Let's start with the two molecules. Our target is a polymerase beta nucleotidyltransferase domain-containing protein from a Nitrososphaeria archaeon, or possibly one domain of it, and our binder is a nanobody. Every structure and binding effect we discuss is a computed prediction, and none has been measured.

Target: MIEESRRKTKILSVHEKREIIKLLKEAFNNIDEVSLAIIHGGFIECRVFRDIDIALYLSCVPLREDVLEEVREALEKKLDIAIDIQILNYAPPRFIVKALKNGLIIVEKVPGFRGILFIHALEELNRLKRPRNIKLI

Starting nanobody: QVQLVETGGGLVQPGGSLRLSCTASGFTISNYLMTWYRQAPGKQRELVAVISSDGSSANYTDSVRGRFTISRDNTKNMVYLQMNSLKPEDTAVYYCNVLGRNSWGQGTQVTVSS

Predicted starting complex, target first:
Amino acid sequence: MIEESRRKTKILSVHEKREIIKLLKEAFNNIDEVSLAIIHGGFIECRVFRDIDIALYLSCVPLREDVLEEVREALEKKLDIAIDIQILNYAPPRFIVKALKNGLIIVEKVPGFRGILFIHALEELNRLKRPRNIKLI
Amino acid sequence: QVQLVETGGGLVQPGGSLRLSCTASGFTISNYLMTWYRQAPGKQRELVAVISSDGSSANYTDSVRGRFTISRDNTKNMVYLQMNSLKPEDTAVYYCNVLGRNSWGQGTQVTVSS
């Protein structure tokens, strides 16, 4: 649950943001089901922000999101900042490309994962932009 | 219980070919991006290939592009790696996996030597 104060506009020092990043990195690295974690959005890109956006790629088979709710709630309580989680496993290619391009990767448990996922998402994005009937020429 | 079992490795001469197979059990592969990785002695495990869930798109590390082909048969719950024009530097244990999963099978040894 997100309290209204957690969505208030925030301005934090570089040091404060660095400490939050360390906490997030530790928290998500300790979740066995998380193989990639990316901080993105306003927290990384802007001086003024309202929440922390975290994109996750899950390693569990079959996919389960339920393990994340307790972690999200504990982090929100500790930081008093809203945490918005997006699941890359289901995300559109445009979102994946943007998150990897502009975000800060804080967890990467599989060698070369960022490159693999980026190139694959970029190819999928290019496929969606091209009309399929042009391939017939 | 989720399992991925790699087979088809062996000893080949340079320029030879091998076809690796990966049999999945305990889940269906049809909704997952599937990969082949390899690990040479004393080196980190590296990506070789990735294939989309429906098999329509694949990508390869530069050192194998044009020589290796990843494919899948979702009805048989299997993934394949056709390896042509093999070189000594392809010598490694090859692993099949779901993209992003950090639990590995035994792999299958490929040895390329004259």
């Amino acid at each position: 649950m997100i309290e209204e104060s957690r969505r208030k506009t925030k301005i934090l020092s570089v040091h404060e943001k660095r400490e939050i990043i360390k906490l997030l990195k530790e928290a998500f690295n300790n979740i066995d089901e998380v193989s990639l974690a990316i901080i993105h959005g306003g927290f990384i890109e802007c001086r003024v922000f309202r929440d922390i956006d975290i994109a996750l790629y899950l390693s569990c088979v079959p996919l389960r999101e339920d393990v994340l709710e307790e972690v999200r709630e504990a982090l929100e309580k500790k930081l008093d900042i809203a945490i918005d989680i997006q699941i890359l496993n289901y995300a559109p290619p445009r979102f994946i490309v943007k998150a990897l391009k502009n975000g800060l990767i804080i967890v990467e448990k599989v060698p070369g994962f960022r490159g693999i996922l980026f190139i694959h998402a970029l190819e999928e994005l290019n496929r969606l932009k091209r009309p399929r009937n042009i391939k017939l020429i | 219980q989720v399992q991925l079992v790699e087979t088809g490795g062996g000893l080949v001469q340079p320029g030879g070919s091998l076809r690796l197979s990966c049999t999945a059990s305990g889940f269906t592969i049809s909704n997952y991006l599937m990969t082949w990785y390899r690990q040479a002695p004393g080196k980190q495990r590296e990506l070789v290939a990735v294939i989309s869930s429906d098999g329509s798109s694949a990508n390869y590390t530069d050192s194998v592009r044009g020589r290796f082909t990843i494919s899948r048969d979702n009805t048989k719950n299997m993934v394949y790696l056709q390896m042509n024009s093999l070189k000594p530097e392809d010598t490694a244990v090859y692993y099949c996996n779901v993209l992003g999963r950090n639990s590995w099978g035994q792999g299958t040894q490929v040895t390329v030597s004259s």

We number residues sequentially along each chain, without an antibody scheme. At the outset, F27 and Y32 of CDR1, along with V98 of CDR3, gather around the target's V61. The binder's L47, V50 and L99 lie against the target's helical I116, and L99 also reaches F113. Binder L33 meets target H120, and framework Y37 meets target V110. Hydrogen bonds run from binder N59 to target E123, and from the binder's G100 backbone to target S35.

Each mutant is built on the best design so far, which we call the template, and compared with it.

## N31I and L99G

With N31I and L99G, the binder likely ranks far above the template. In CDR1, N31 has no steady partner, whereas isoleucine settles against the target's V61 and Y90. In CDR3, position 99 gives up the target's F113 and I116 for a backbone hydrogen bond to S35.

The pose shifts too, and the binder's Y32 and L33 gain hydrogen bonds to target C60 and Y57, respectively. We can't divide the credit between the mutations, and both go into the template.

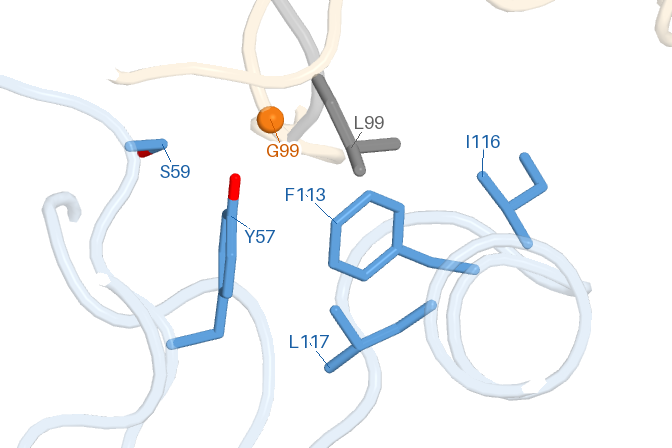
L99G near target Y57, S59, F113, I116 and L117, with the old side chain gray, the new one orange and target residues blue. Only one of the repeated predictions is pictured each time, with dashes for its possible hydrogen bonds; only those that persist from model to model count as bonds in the text.

## G99P

Against the template, G99P likely loses on binding by a wide margin, and no reliable pose emerges. Glycine's backbone bonds to target S35. Proline restricts the backbone and lacks an amide hydrogen, either of which could disrupt that arrangement.

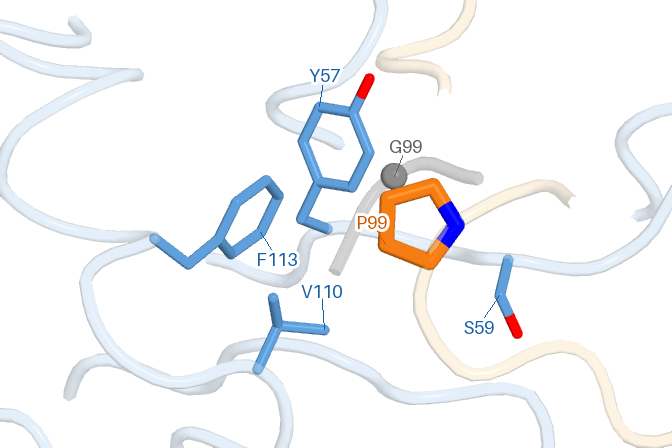
G99P with target Y57, S59, V110 and F113.

## V50N

For V50N, predicted affinity is much lower than the template's. This CDR2 valine rests on target I116, while the mutant can't be placed with confidence. A polar amide is presumably a poor partner for that hydrocarbon side chain.

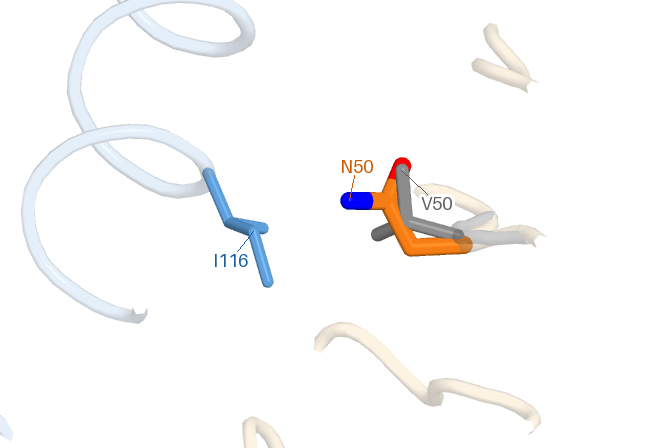
V50N laid onto the template's pose, beside target I116.

## V98Q and R101Y

Introducing V98Q and R101Y into CDR3 sharply lowers predicted affinity and leaves the pose uncertain. V98 only grazes target S59, but R101 lies against the target's D32 and S59 and hydrogen-bonds to S35 and S59. We might suspect the loss of arginine, though the pair doesn't isolate it.

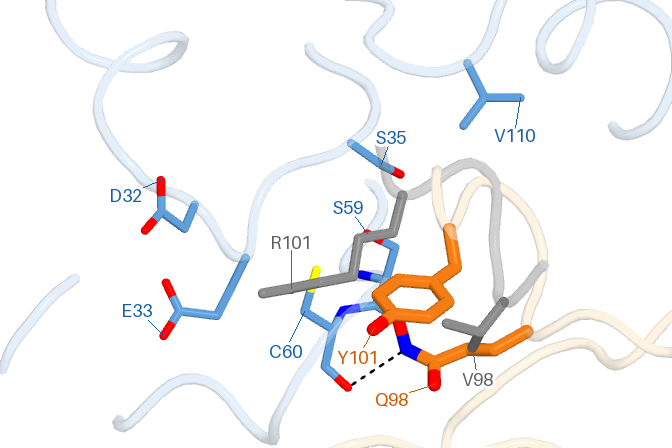
V98Q and R101Y among target D32, E33, S35, S59, C60 and V110.

## Y32I

Carrying Y32I, the binder is greatly improved in predicted binding. The CDR1 tyrosine covers target L58 through V61 and hydrogen-bonds to the backbone of C60 and V61. Isoleucine keeps only the contact with S59, and binder S57 loses a hydrogen bond to target E123.

So the contacts don't explain this gain. Perhaps a smaller side chain lets the loop sit more comfortably. I32 joins the template.

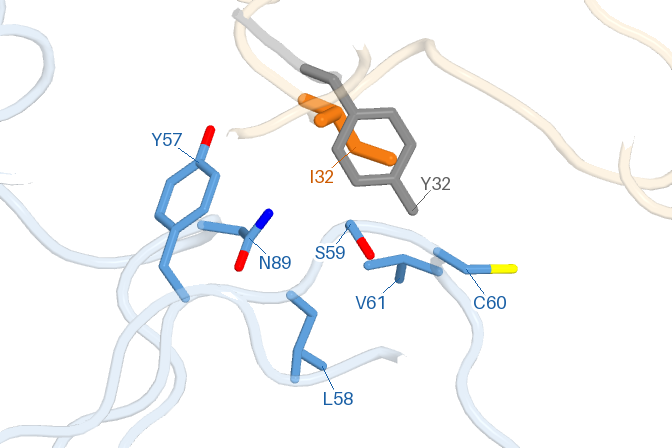
Y32I beside target Y57 through V61 and N89.

## V50L and G99E

The V50L and G99E mutant looks like a far worse binder than the template, with no dependable pose. Leucine changes the shape presented to target I116, and glutamate adds bulk and charge where the backbone meets target S35. Either could be responsible.

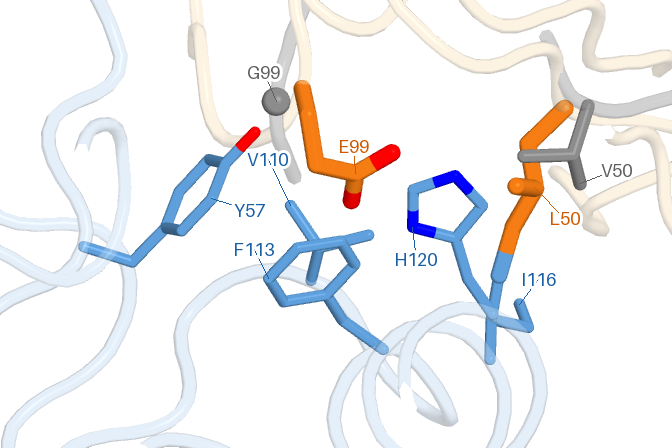
V50L and G99E with target Y57, V110, F113, I116 and H120.

## G99S

With G99S, the binder likely ranks far below the template, and its position is unresolved. Serine is a small addition, so the approach to target S35 may need glycine's lack of a side chain, or its unusual backbone freedom.

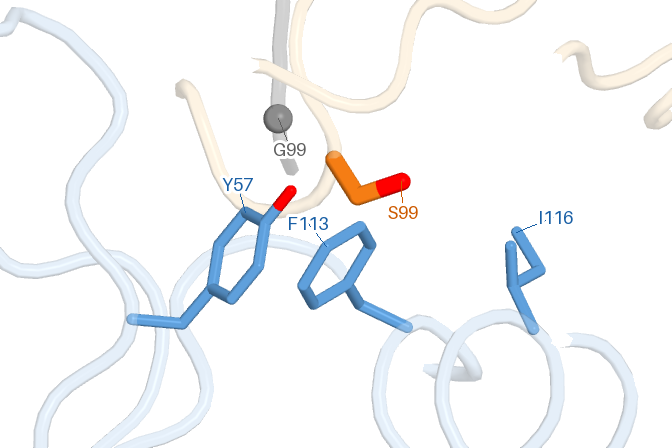
G99S overlaid on the template's pose, near target Y57, F113 and I116.

## G100F and R101K

Against the template, G100F with R101K likely loses heavily, giving no convincing complex. G100 skims the target's S35, K109, V110 and F113, where a ring might not fit. Lysine keeps the charge of R101 but may not reproduce its hold on target D32 and S59. We can't separate these effects.

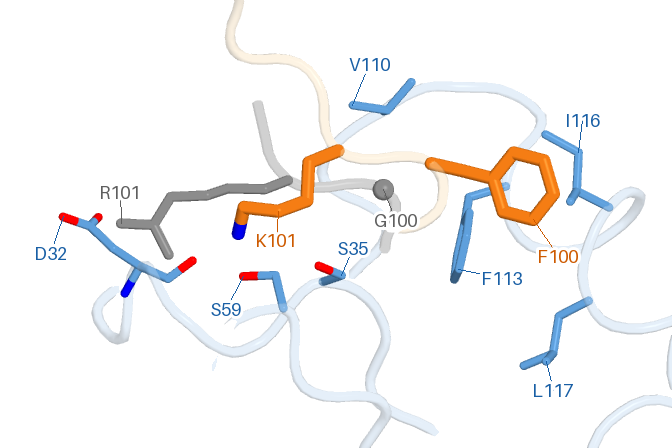
G100F and R101K on the template's pose, with target D32, S35, S59, V110 and F113.

## G99T

Predicted affinity for G99T is far below the template's, without a trustworthy pose. Threonine branches right beside the backbone, plausibly hindering the bond that glycine makes to target S35.

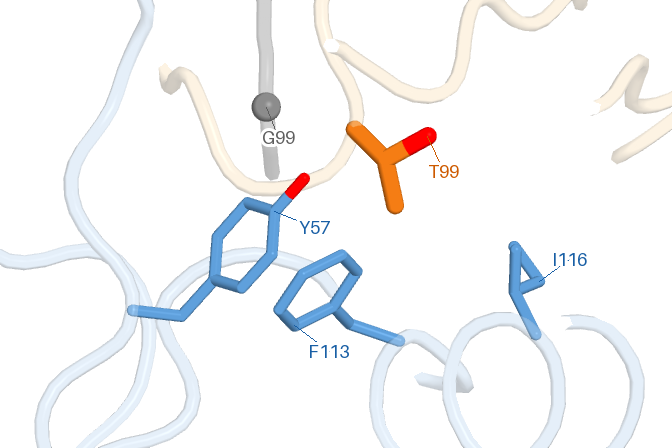
G99T near target Y57, F113 and I116.

## F27A and G99P

Introducing F27A and G99P is expected to lower affinity steeply, and no clear pose forms. In CDR1, F27 only brushes target S59 and C60. Proline alone already loses the pose that bonds position 99 to target S35, so we learn little about the alanine.

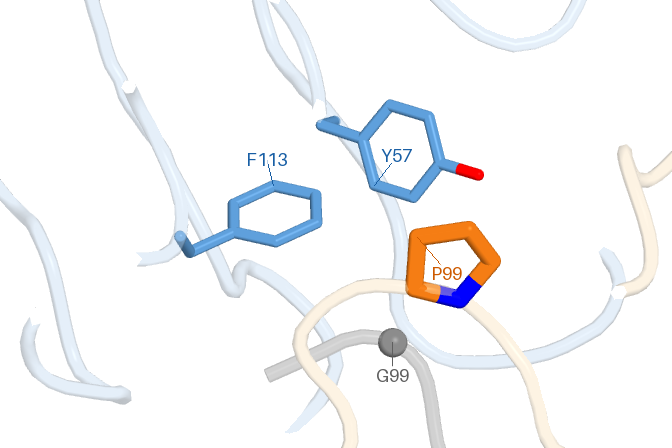
The G99P mutation beside target Y57 and F113.

## N59S

Carrying N59S, the binder is essentially unchanged in predicted binding. This CDR2 position trades a hydrogen bond to target E123 for one to H120. Binder L33 exchanges target F113 for I116, and binder V50 picks up target H120. The trades seem to balance, and the template keeps its asparagine.

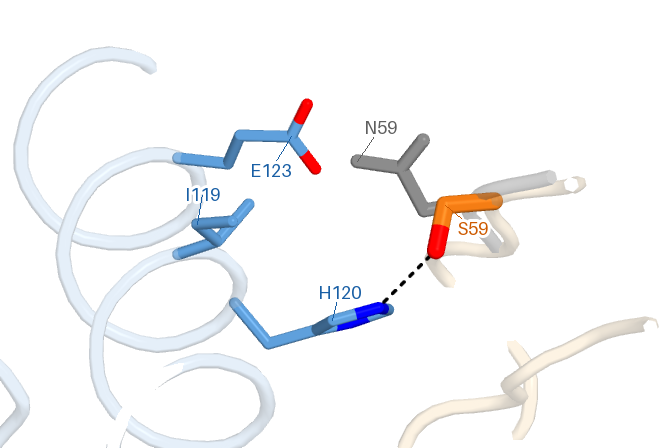
N59S with target I119, H120 and E123.

## V50P and G100V

The V50P and G100V mutant looks like a much weaker binder than the template and has no settled pose. Proline may distort the backbone that holds position 50 against target I116. Valine may crowd the target's S35 and F113, which G100 only skims. Neither is tested alone.

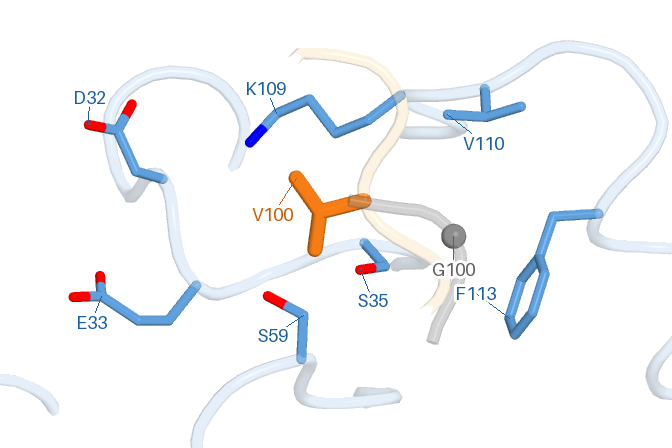
G100V laid onto the template's pose, near target S35, K109, V110 and F113.

## G99L

With G99L, the binder likely ranks far below the template, and the pose becomes uncertain. Notice that this restores the starting residue. Leucine reaches target F113 and I116 in the original pose, but apparently doesn't suit the shifted one, where this backbone bonds to target S35.

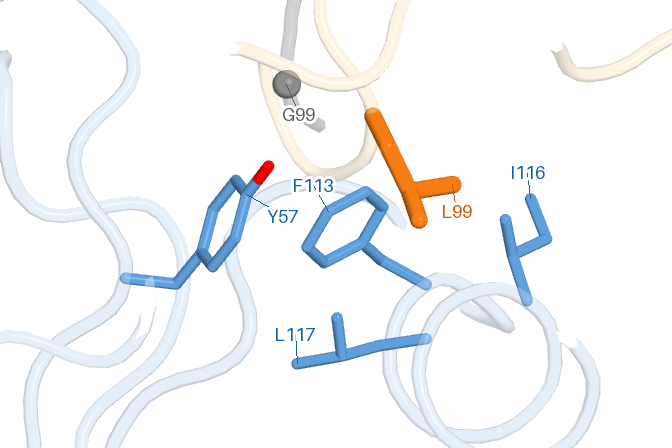
G99L placed on the template's pose, with target Y57, F113, I116 and L117.

## I31F

Against the template, I31F likely wins on binding. Both side chains lie against target V61 and Y90, and both keep a backbone hydrogen bond to target N89. With the partners unchanged, we can only infer that the broader ring covers this hydrophobic patch better. F31 goes into the template.

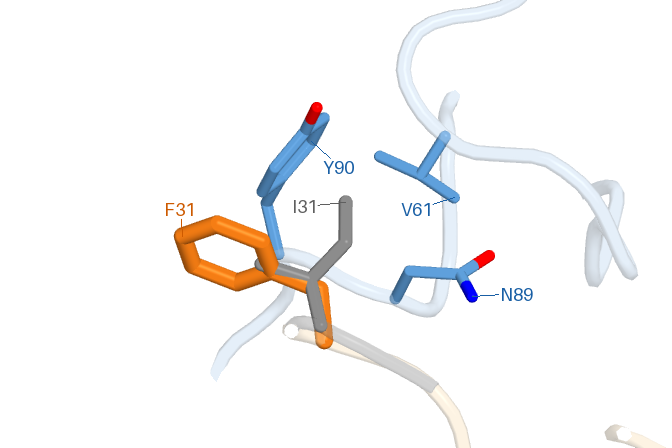
I31F against target V61, N89 and Y90.

## I32S

For I32S, predicted affinity is similar to the template's. By now, isoleucine contacts target S59, C60 and V61. Serine instead hydrogen-bonds to the target backbone at L58 and S59, while binder F27 settles onto target C60. Polar contacts can apparently replace the hydrophobic ones here, but we keep I32.

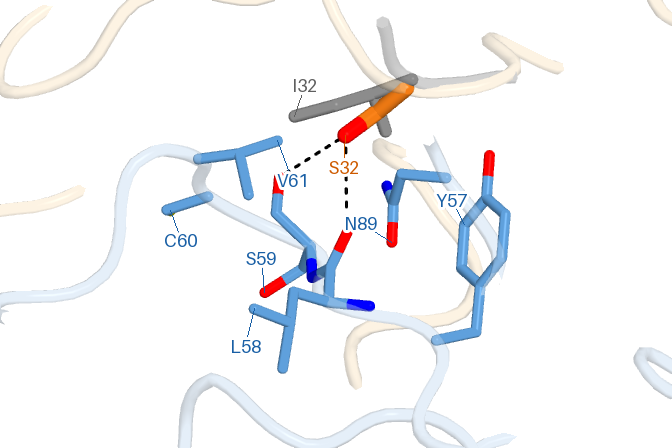
I32S alongside target Y57 through V61 and N89.

## F27L and I32F

Introducing F27L and I32F greatly lowers predicted affinity. Position 27 still hardly meets the target, and F32 keeps isoleucine's partners, target S59, C60 and V61. But look next door: binder F31 loses target V61, Y90 and its bond to N89. A ring at 32 may displace its neighbour, which would fit the tyrosine result, although F27L could contribute.

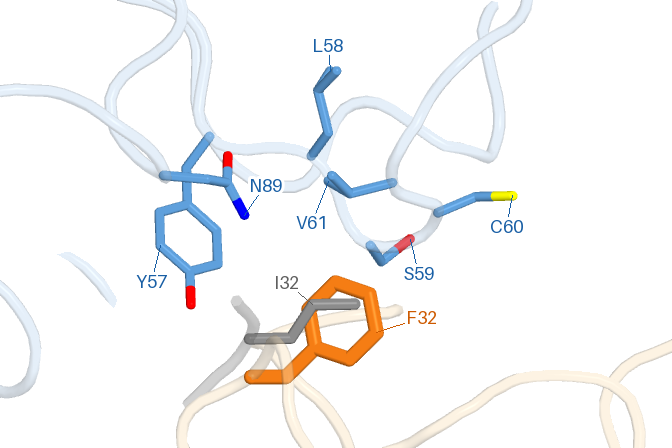
I32F with target Y57 through V61 and N89.

## L33G

Carrying L33G, the binder is severely impaired in predicted binding and can't be reliably placed. This CDR1 leucine nestles among the target's Y57, F113, I116 and L117, with its backbone bonded to Y57. Glycine probably empties that hydrophobic site and loosens the loop.

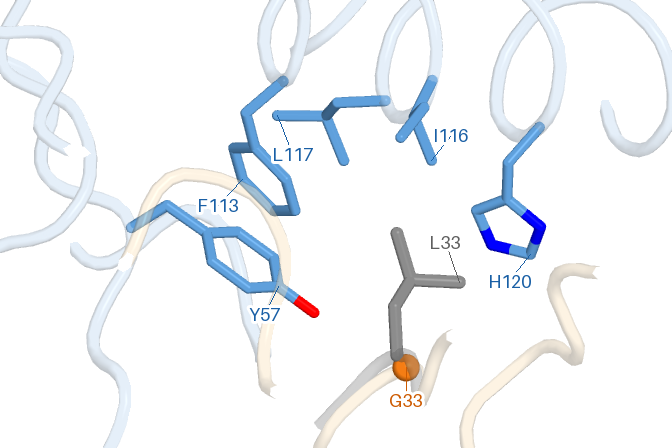
L33G overlaid on the template's pose, among target Y57, F113, I116, L117 and H120.

## S57Y

The S57Y mutant looks like neither a better nor a worse binder than the template. The CDR2 serine sits at the edge of target H120 and E123, and tyrosine makes fuller contact with both. However, binder N59 loses its bond to target E123, and binder I32 loses target C60. These changes may cancel, and the serine stays.

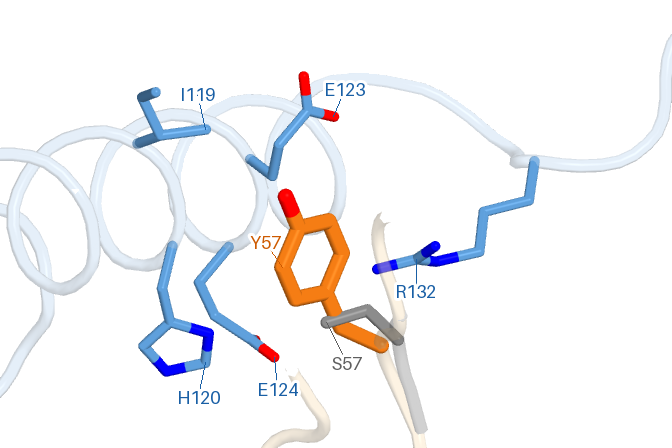
S57Y near target I119, H120, E123, E124 and R132.

## What this target wants

Our best design carries N31F, Y32I and L99G, and is predicted to bind far better than the starting nanobody, with a confidently modelled interface.

Final nanobody: QVQLVETGGGLVQPGGSLRLSCTASGFTISFILMTWYRQAPGKQRELVAVISSDGSSANYTDSVRGRFTISRDNTKNMVYLQMNSLKPEDTAVYYCNVGGRNSWGQGTQVTVSS

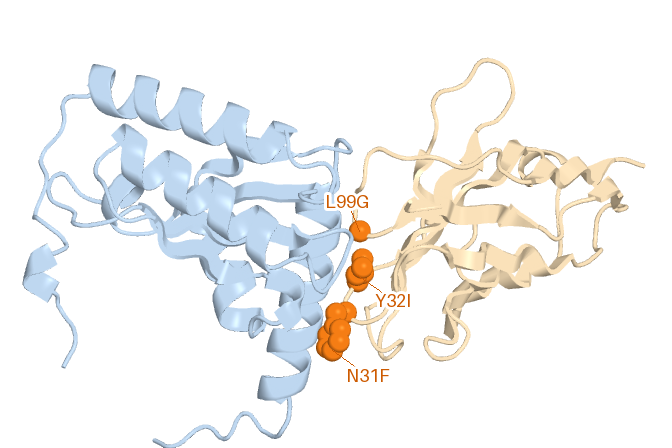
The final complex, with the target pale blue, the binder pale orange and side chains that differ from the start as orange spheres.

So what do the predictions favor? In CDR1, they favor a large hydrophobic residue at 31, with phenylalanine ahead of isoleucine against target V61 and Y90. Position 32 does well with isoleucine or serine, and rings there look best avoided. Leucine at 33 fills the site formed by target Y57, F113, I116 and L117.

In CDR2, they favor keeping valine at 50, which joins the binder's T35 and L47 around target I116. Binder positions 57 and 59 are more forgiving, accepting tyrosine and serine, respectively, without a predicted gain.

In CDR3, they favor glycine at 99, with its backbone bonded to target S35, since every replacement tried loses the pose. Keeping G100 and R101 also looks prudent, though that evidence comes only from paired mutations. Above all, the predictions favor covering the target's hydrophobic patches while keeping bulk away from the places where the binder's backbone comes close.